Mutations in an antibody Fv modelled against HapK

The target is the REDY-like protein HapK from Pseudomonadota: MSAKTIIVFFNLKSTTDESQYLQWAKESDLPTVNTLSSVSSFEVFKGISIFGQDKPSPWDYFEVIHIDSADAFLNDIQTDEMQKIVEQFQSFAEDAHFIVTENILTA

The starting Fv, with its VH and VL chains each numbered sequentially, is: VH: EVQLVESGGGLVQPKGSLKLSCAASGFSMKFTAMNWVRQAPGKGLEWVARIINGLEGIVTYYADSVKDRFTISRDDSQSMLYLQMNNLKTEDTAMYYCVRGLFSYWGQGTSVTVSS VL: DIQMTQSPASLSASVGETVTITCRASGNVKNKLAWFQQKQGKSPQLLVYNANKLADGVPSRFSGSGSGTQYSLKINSLQPEDFGSYYCQHHLKVPFTFGGGTKLEIK

Modelled complex:
Amino acid sequence: MSAKTIIVFFNLKSTTDESQYLQWAKESDLPTVNTLSSVSSFEVFKGISIFGQDKPSPWDYFEVIHIDSADAFLNDIQTDEMQKIVEQFQSFAEDAHFIVTENILTA
Amino acid sequence: EVQLVESGGGLVQPKGSLKLSCAASGFSMKFTAMNWVRQAPGKGLEWVARIINGLEGIVTYYADSVKDRFTISRDDSQSMLYLQMNNLKTEDTAMYYCVRGLFSYWGQGTSVTVSS
Amino acid sequence: DIQMTQSPASLSASVGETVTITCRASGNVKNKLAWFQQKQGKSPQLLVYNANKLADGVPSRFSGSGSGTQYSLKINSLQPEDFGSYYCQHHLKVPFTFGGGTKLEIK
């Protein structure tokens, strides 16, 4: 079993009300995903700016999902509850990229 | 509404082959594991195979009883799940169910009879 | 592989009674345990997943409990439509083995 970190970045659809997305994320996405036994942490970050430049972030939001076991996570997301969360996320977001990473260097 | 419709079952002789299909609708298959489960006449349920888009590519799993004879595959763009069954045996006689995820939705099944 | 032992194999009860069906796993399934109902001539239907979470549309008279290797399905106030076969299944890791089933007959 191997730990992974999924780094997600996406924009909200032009039709998405940001306050509705944030309410959903706070009330549904974060609580549901953080209770999965395979997930050690799940956080959502708002893109602000490009460090060192006077430019806004090219992505509206970022998610960081720390996964203790890839096989367990793939199974945890198969419940009806998690499938609904995935569908709801897709209704808010466009051009989402789910990058699977692993920590290979630790201080 | 989630729907799963199996097809391709029938009567086949031992050592023959058969390909089952399952048409899925009402959900996106991309993040969804798909399974085949079978039930021999008058018997209990037996998980047969599972396919999932894993974190490092497609992953497939098989019960020992069907390993190396059956091949599960998917076409997410057409929302289709398949089970290629080769070298069939009489003990493969069963109703075959297409099943989503952690077994929350089941098709109606397609019947396979292996008999000489 | 984790084997599921289900008991009793058959059960007769009257409408209005409370019944309990049990399922023992040969190893710790970490609450990754489901219960299914199958009426004669029909596909199985999910009742409970993750040991105690009720699937959508399932009446509240059904409940699941347990942990580790011991799990139970309880049906309060049995109704005529509840007769049929019941199966447990673990969903921790492949192979996803089922219990042998319990045939529930209404007196």
């Amino acid at each position: 079993m191997s730990a992974k970190t999924i780094i997600v970045f996406f924009n909200l659809k032009s039709t998405t009300d940001e306050s509705q997305y944030l309410q959903w994320a706070k009330e549904s996405d974060l609580p549901t995903v953080n209770t999965l036994s395979s997930v050690s942490s799940f956080e959502v970050f708002k893109g602000i700016s490009i460090f060192g430049q006077d430019k806004p972030s090219p992505w509206d939001y970022f998610e960081v999902i720390h996964i203790d076991s890839a096989d367990a996570f793939l199974n945890d997301i198969q419940t009806d509850e998690m499938q609904k969360i995935v569908e709801q996320f897709q209704s808010f977001a466009e051009d989402a990229h789910f990058i699977v990473t692993e920590n290979i260097l630790t201080a | 509404e989630v729907q799963l419709v199996e097809s391709g079952g029938g009567l086949v002789q031992p050592k023959g082959s058969l390909k089952l299909s399952c048409a899925a609708s009402g959900f996106s298959m991309k993040f969804t594991a798909m399974n085949w489960v079978r039930q021999a006449p008058g018997k209990g349920l037996e998980w047969v195979a599972r396919i999932i888009n894993g974190l490092e590519g497609i992953v497939t799993y098989y019960a020992d009883s069907v390993k190396d004879r059956f091949t599960i595959s998917r076409d997410d763009s057409q929302s289709m799940l398949y089970l290629q069954m080769n070298n069939l045996k009489t003990e493969d006689t069963a109703m075959y169910y297409c099943v989503r995820g952690l077994f929350s939705y089941w098709g109606q099944g397609t019947s396979v009879t292996v008999s000489s | 592989d984790i084997q599921m032992t289900q008991s009793p194999a058959s059960l007769s009860a009257s409408v209005g009674e409370t019944v309990t069906i049990t399922c023992r796993a040969s190893g710790n399934v970490k609450n990754k345990l489901a219960w299914f109902q199958q009426k004669q001539g029909k596909s199985p239907q999910l009742l409970v997943y993750n040991a105690n979470k009720l699937a959508d549309g399932v009446p509240s008279r059904f409940s699941g409990s347990g942990s580790g290797t011991q799990y139970s399905l309880k049906i309060n106030s049995l109704q005529p439509e509840d007769f049929g076969s019941y199966y447990c299944q673990h969903h921790l890791k492949v192979p996803f083995t089922f219990g042998g089933g319990t045939k529930l007959e209404i007196k």

All structures and binding outcomes described here are computed predictions, not measurements.

The first design combines VH E56Q and L102K. VH Glu56 forms a salt bridge with target Lys4 but lies near the like-charged Glu102, while VH Leu102 rests against target Gln78 and Thr79. The variant is predicted to bind far more weakly than the start and has no reliable pose. Losing the salt bridge or putting charge into a packing contact could be responsible.

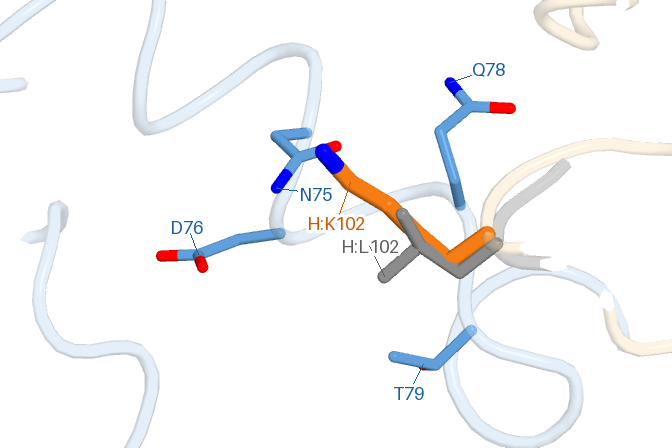
VH L102K is overlaid on the earlier pose near target Asn75, Gln78 and Thr79, with the old side chain gray, the new one orange and target residues blue. Only one of the repeated predictions is pictured each time, with dashes for its possible hydrogen bonds; a bond that most other predictions lack is treated as absent in the text.

VH R50P and S104F replace an arginine that grazes target Asn75 and Gln78 and a serine that hydrogen-bonds to Asp80. The calculation disfavors the pair. The binder's placement is uncertain, but phenylalanine cannot supply the serine's bond, and proline may strain the backbone.

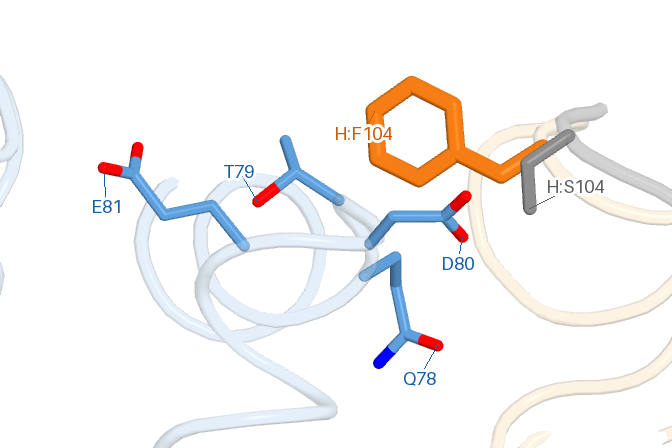
VH S104F is superimposed on the earlier pose beside target Thr79, Asp80 and Glu81.

Next come VH T32I and N53P. VH Thr32 contacts and hydrogen-bonds to target Gln83, and VH Asn53 brushes Leu74. Predicted binding is weaker. With no dependable pose, the cause is unclear, although proline could distort CDR-H2.

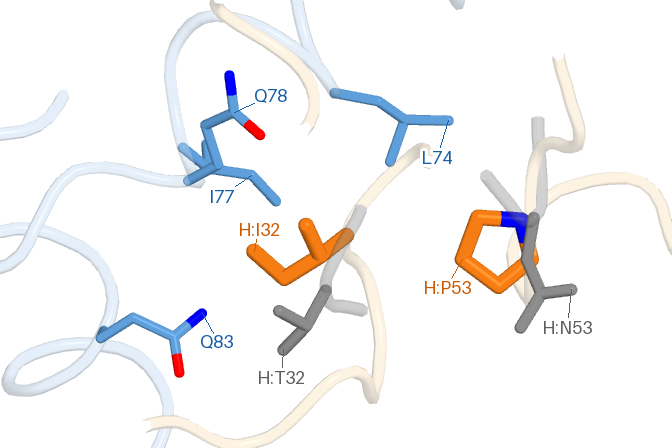
VH T32I and N53P are shown with target Leu74, Gln78 and Gln83.

VH L55I and L102W alter the leucine nestled among target Lys4, Ala70, Leu74 and Val100, and the one against Gln78 and Thr79. This design is strongly disfavored and cannot be placed with confidence. Both replacements are hydrophobic, so shape or bulk is the likelier problem.

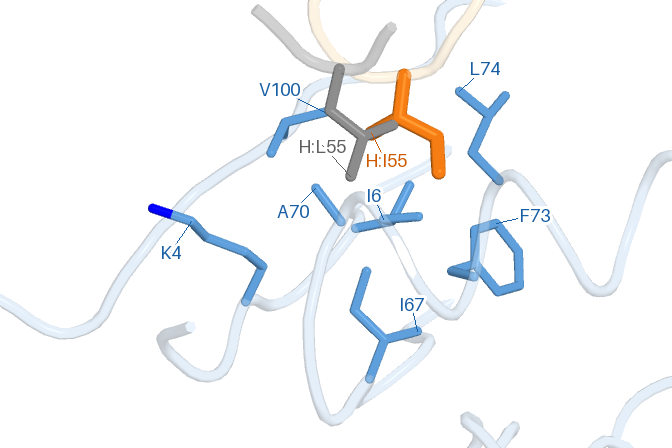
VH L55I is shown among target Lys4, Ala70, Leu74 and Val100.

VH T32M is paired with VL F96H, changing the threonine bonded to target Gln83 and a phenylalanine without steady target contact. The variant is predicted to bind more tightly and becomes the working design. In a shifted pose, VH Met32 lies against target Thr79 and Asp80, while VL His96 makes no steady contact. VH Ala33 gains a backbone-to-backbone hydrogen bond with target Gln78, VH Arg50 bonds to the Asn75 backbone, and VH Ile52 meets Asn75. VH Phe31 loses its bond to target Gln78 and its contacts with Val86 and Phe98. Flexible methionine may suit this new seating, but neither mutation is tested alone.

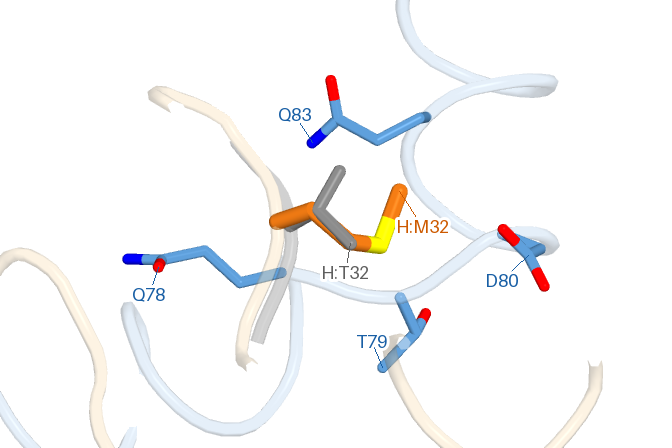
VH T32M is shown near target Thr79, Asp80 and Gln83, with the old binder overlaid on the new pose.

VH A33P, VH S104K and VL K32L are then made in this working design. The original residues hydrogen-bond to target Gln78, Asp80 and Thr35, respectively. The calculation heavily disfavors the combination and finds no convincing pose. Proline lacks an amide hydrogen and may disrupt the backbone pairing with Gln78.

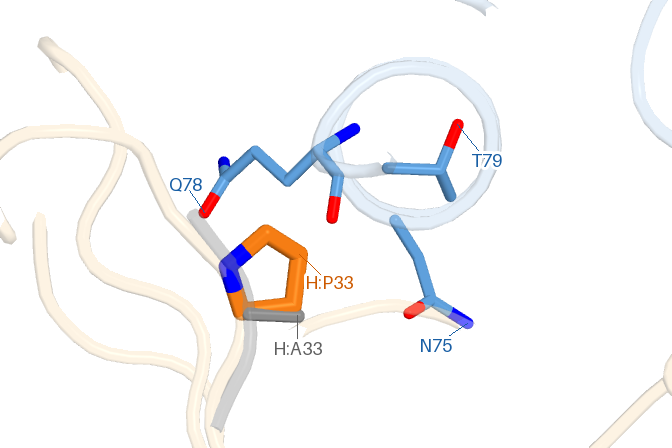
VH A33P is overlaid on the earlier pose near target Asn75, Gln78 and Thr79.

Another design combines VH V59K, VH S104K and VL L92N. VH Val59 touches target Asp71, VH Ser104 bonds to Asp80, and VL Leu92 contacts Ser37 and bonds to it through the backbone. Much weaker binding is predicted, with placement unresolved. Although both lysines replace neighbors of aspartates, they may be too long to pair with them.

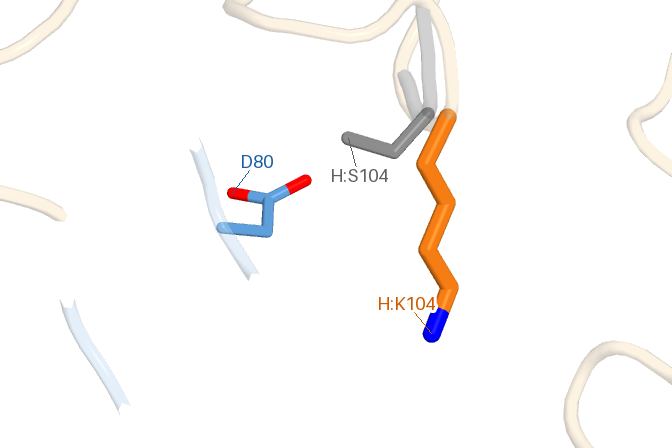
VH S104K is superimposed on the earlier pose beside target Asp80.

VH K30R, F31K and Y105F follow. VH Lys30 and Tyr105 only skim target Gln78 and Asp80, respectively, and VH Phe31 has a backbone hydrogen bond to Gln83. The calculation favors this variant, which becomes the working design. VH Arg30 still skims target Gln78, VH Lys31 leans on Gln83, and VH Phe105 has no steady contact. VH Met32 now also reaches target Gln78, while VH Tyr61 loses contact with Asn75. Lysine may suit position 31 now that the phenylalanine's hydrophobic partners are gone, though the credit cannot be divided.

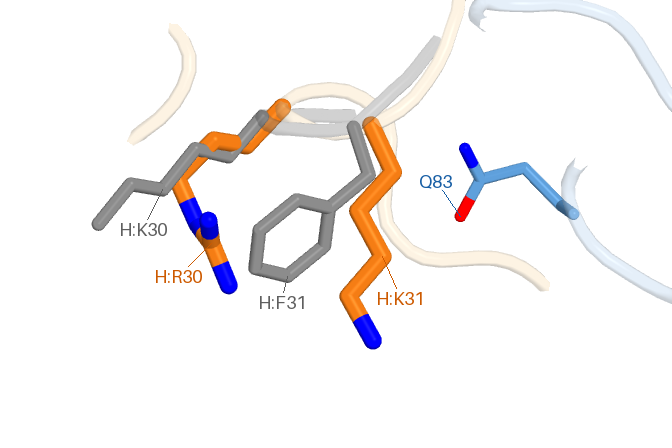
VH F31K and K30R are shown with target Gln83.

VH K31F, M32V and F105Y change the lysine against target Gln83, the methionine spanning Gln78 to Asp80, and a phenylalanine with no steady partner. The result is predicted to bind far more weakly than the working design. No trustworthy pose emerges; two mutations undo part of the last gain, and valine may lack methionine's reach.

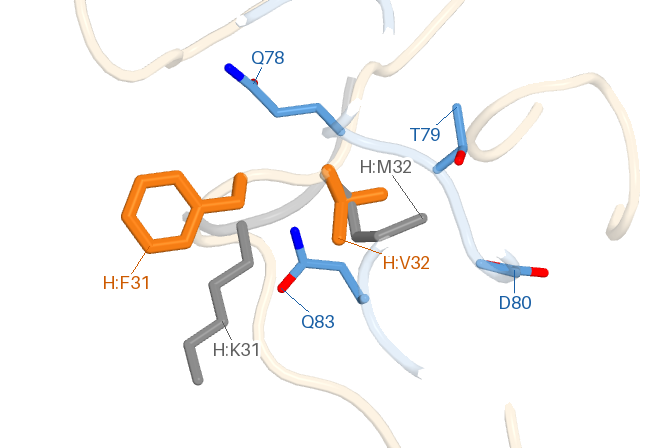
VH M32V and K31F are overlaid on the earlier pose near target Gln78, Thr79, Asp80 and Gln83.

VH M32H and L102R replace the same methionine and the leucine touching target Thr79. This pair is strongly disfavored. VH Arg102 keeps the Thr79 contact and adds a salt bridge to target Glu81, and VH Lys31 gains a backbone bond to Gln83. However, VH His32 contacts only Gln83, and VH Arg50 loses its bond to the Asn75 backbone. These losses apparently outweigh the gains.

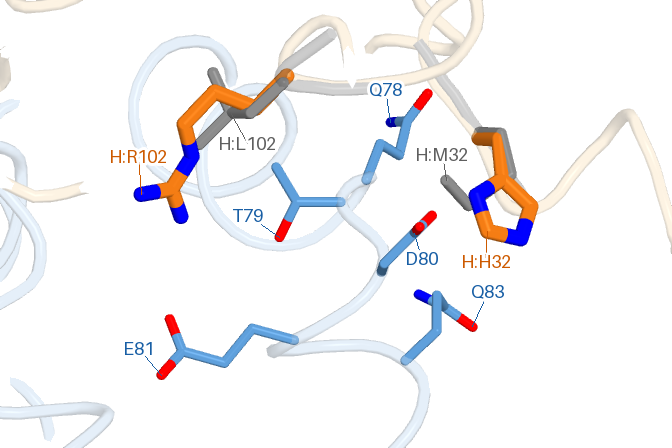
VH M32H and L102R are shown with target Gln78 to Glu81 and Gln83.

VH M32V, VH N53L and VL H96F affect that methionine, an asparagine whose backbone bonds to target Gln78, and a histidine without steady contact. Predicted binding is much weaker. VH Val32 retains target Gln78 and Thr79 but misses Asp80, VH Leu53 keeps the backbone bond, and VL Phe96 has no steady partner. VL Asp56 gains a salt bridge to target Lys84. Valine's shortness may contribute, but these modest changes do not explain so large a drop.

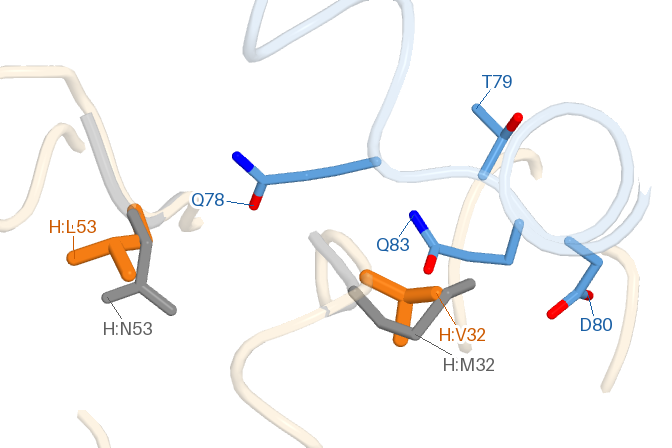
VH M32V and N53L are shown with target Gln78 to Asp80 and Gln83.

With VH N53G, G54S and F105L, the residues replaced are that asparagine, a glycine grazing target Asp71 and Leu74, and the phenylalanine lacking steady contact. The calculation strongly disfavors the design and leaves its pose uncertain. Moving the glycine may alter the CDR-H2 turn.

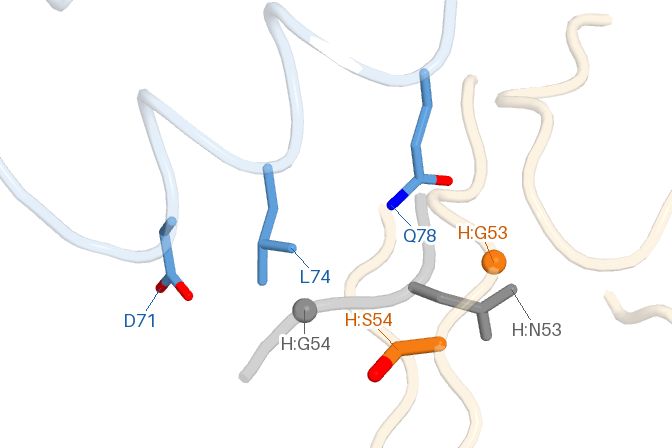
VH N53G and G54S are shown near target Asp71, Leu74 and Gln78.

VH S104G and F105Y change the serine bonded to target Asp80 and the phenylalanine beside it. The variant is predicted to bind more weakly. VH Gly104 makes no steady contact, whereas VH Tyr105 settles against Asp80, probably a poor substitute for the serine's hydrogen bond.

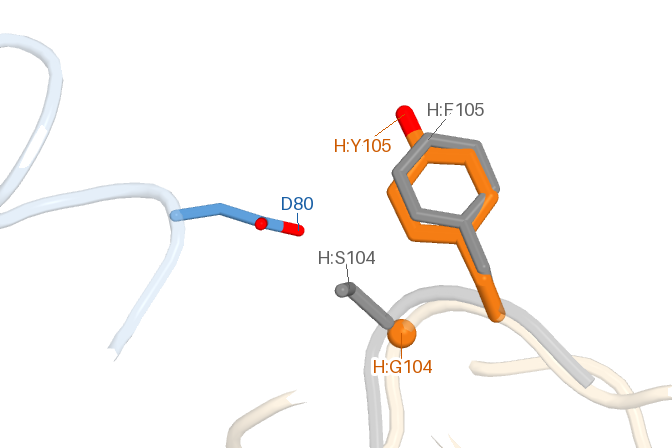
VH S104G and F105Y are shown beside target Asp80.

VH I52L, R100F and L102K replace residues that respectively touch target Asn75, form a salt bridge with Asp80 and touch Thr79. Far weaker binding is predicted, without a reliable pose. Loss of the salt bridge is one plausible cause.

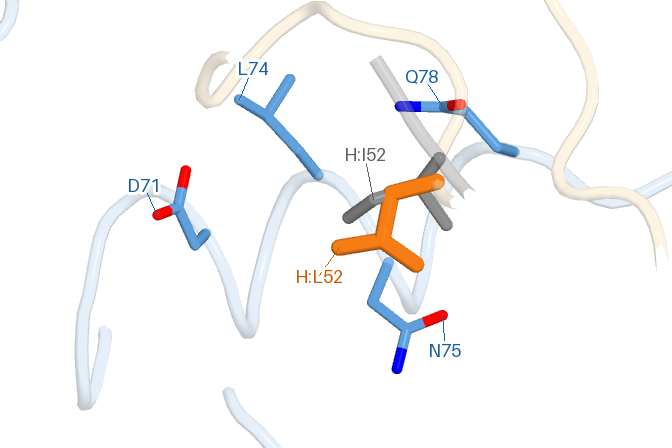
VH I52L is overlaid on the earlier pose near target Leu74, Asn75 and Gln78.

VH G54R and F105P replace the glycine near target Asp71 and Leu74 and the phenylalanine with no steady partner. The pair is heavily disfavored and cannot be confidently positioned. The turn may need glycine's flexibility, or proline may distort CDR-H3.

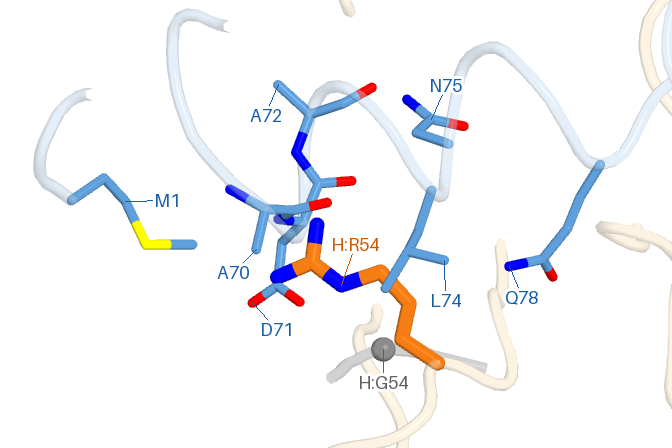
VH G54R is superimposed on the earlier pose near target Asp71, Leu74 and Asn75.

The best design carries VH K30R, F31K, T32M and Y105F with VL F96H. It is predicted to bind far more tightly than the start, with moderate confidence in the interface.

Its sequence is: VH: EVQLVESGGGLVQPKGSLKLSCAASGFSMRKMAMNWVRQAPGKGLEWVARIINGLEGIVTYYADSVKDRFTISRDDSQSMLYLQMNNLKTEDTAMYYCVRGLFSFWGQGTSVTVSS VL: DIQMTQSPASLSASVGETVTITCRASGNVKNKLAWFQQKQGKSPQLLVYNANKLADGVPSRFSGSGSGTQYSLKINSLQPEDFGSYYCQHHLKVPHTFGGGTKLEIK

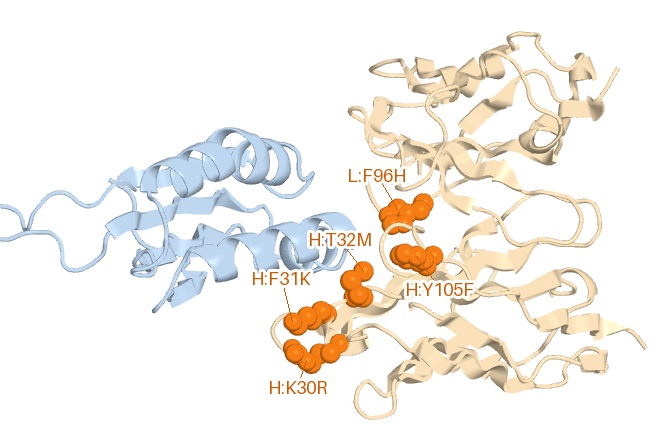
The final complex shows the target in pale blue, the binder in pale orange and the mutated side chains as orange spheres.

The predictions favor a binder centered on target Asn75 and Gln78 to Asp80. A long, flexible methionine at VH 32 covers Gln78 to Asp80, with VH Lys31 against target Gln83 and VH Leu102 against Thr79. Target Asp80 takes a salt bridge from VH Arg100 and a hydrogen bond from the small VH Ser104. VH Arg50 and Ile52 engage target Asn75, and the backbones of VH Ala33 and Asn53 bond to Gln78. At the edges, VH Leu55 meets target Ala70 and Asp71, while VL Lys32 and Leu92 bond to Thr35 and Ser37.

The calculation disfavors designs with prolines in the VH loops, valine or histidine at VH 32, charged or bulky residues at VH 102, or replacements for VH Gly54 or Ser104. Because every design combines mutations, these preferences for individual positions remain inferences.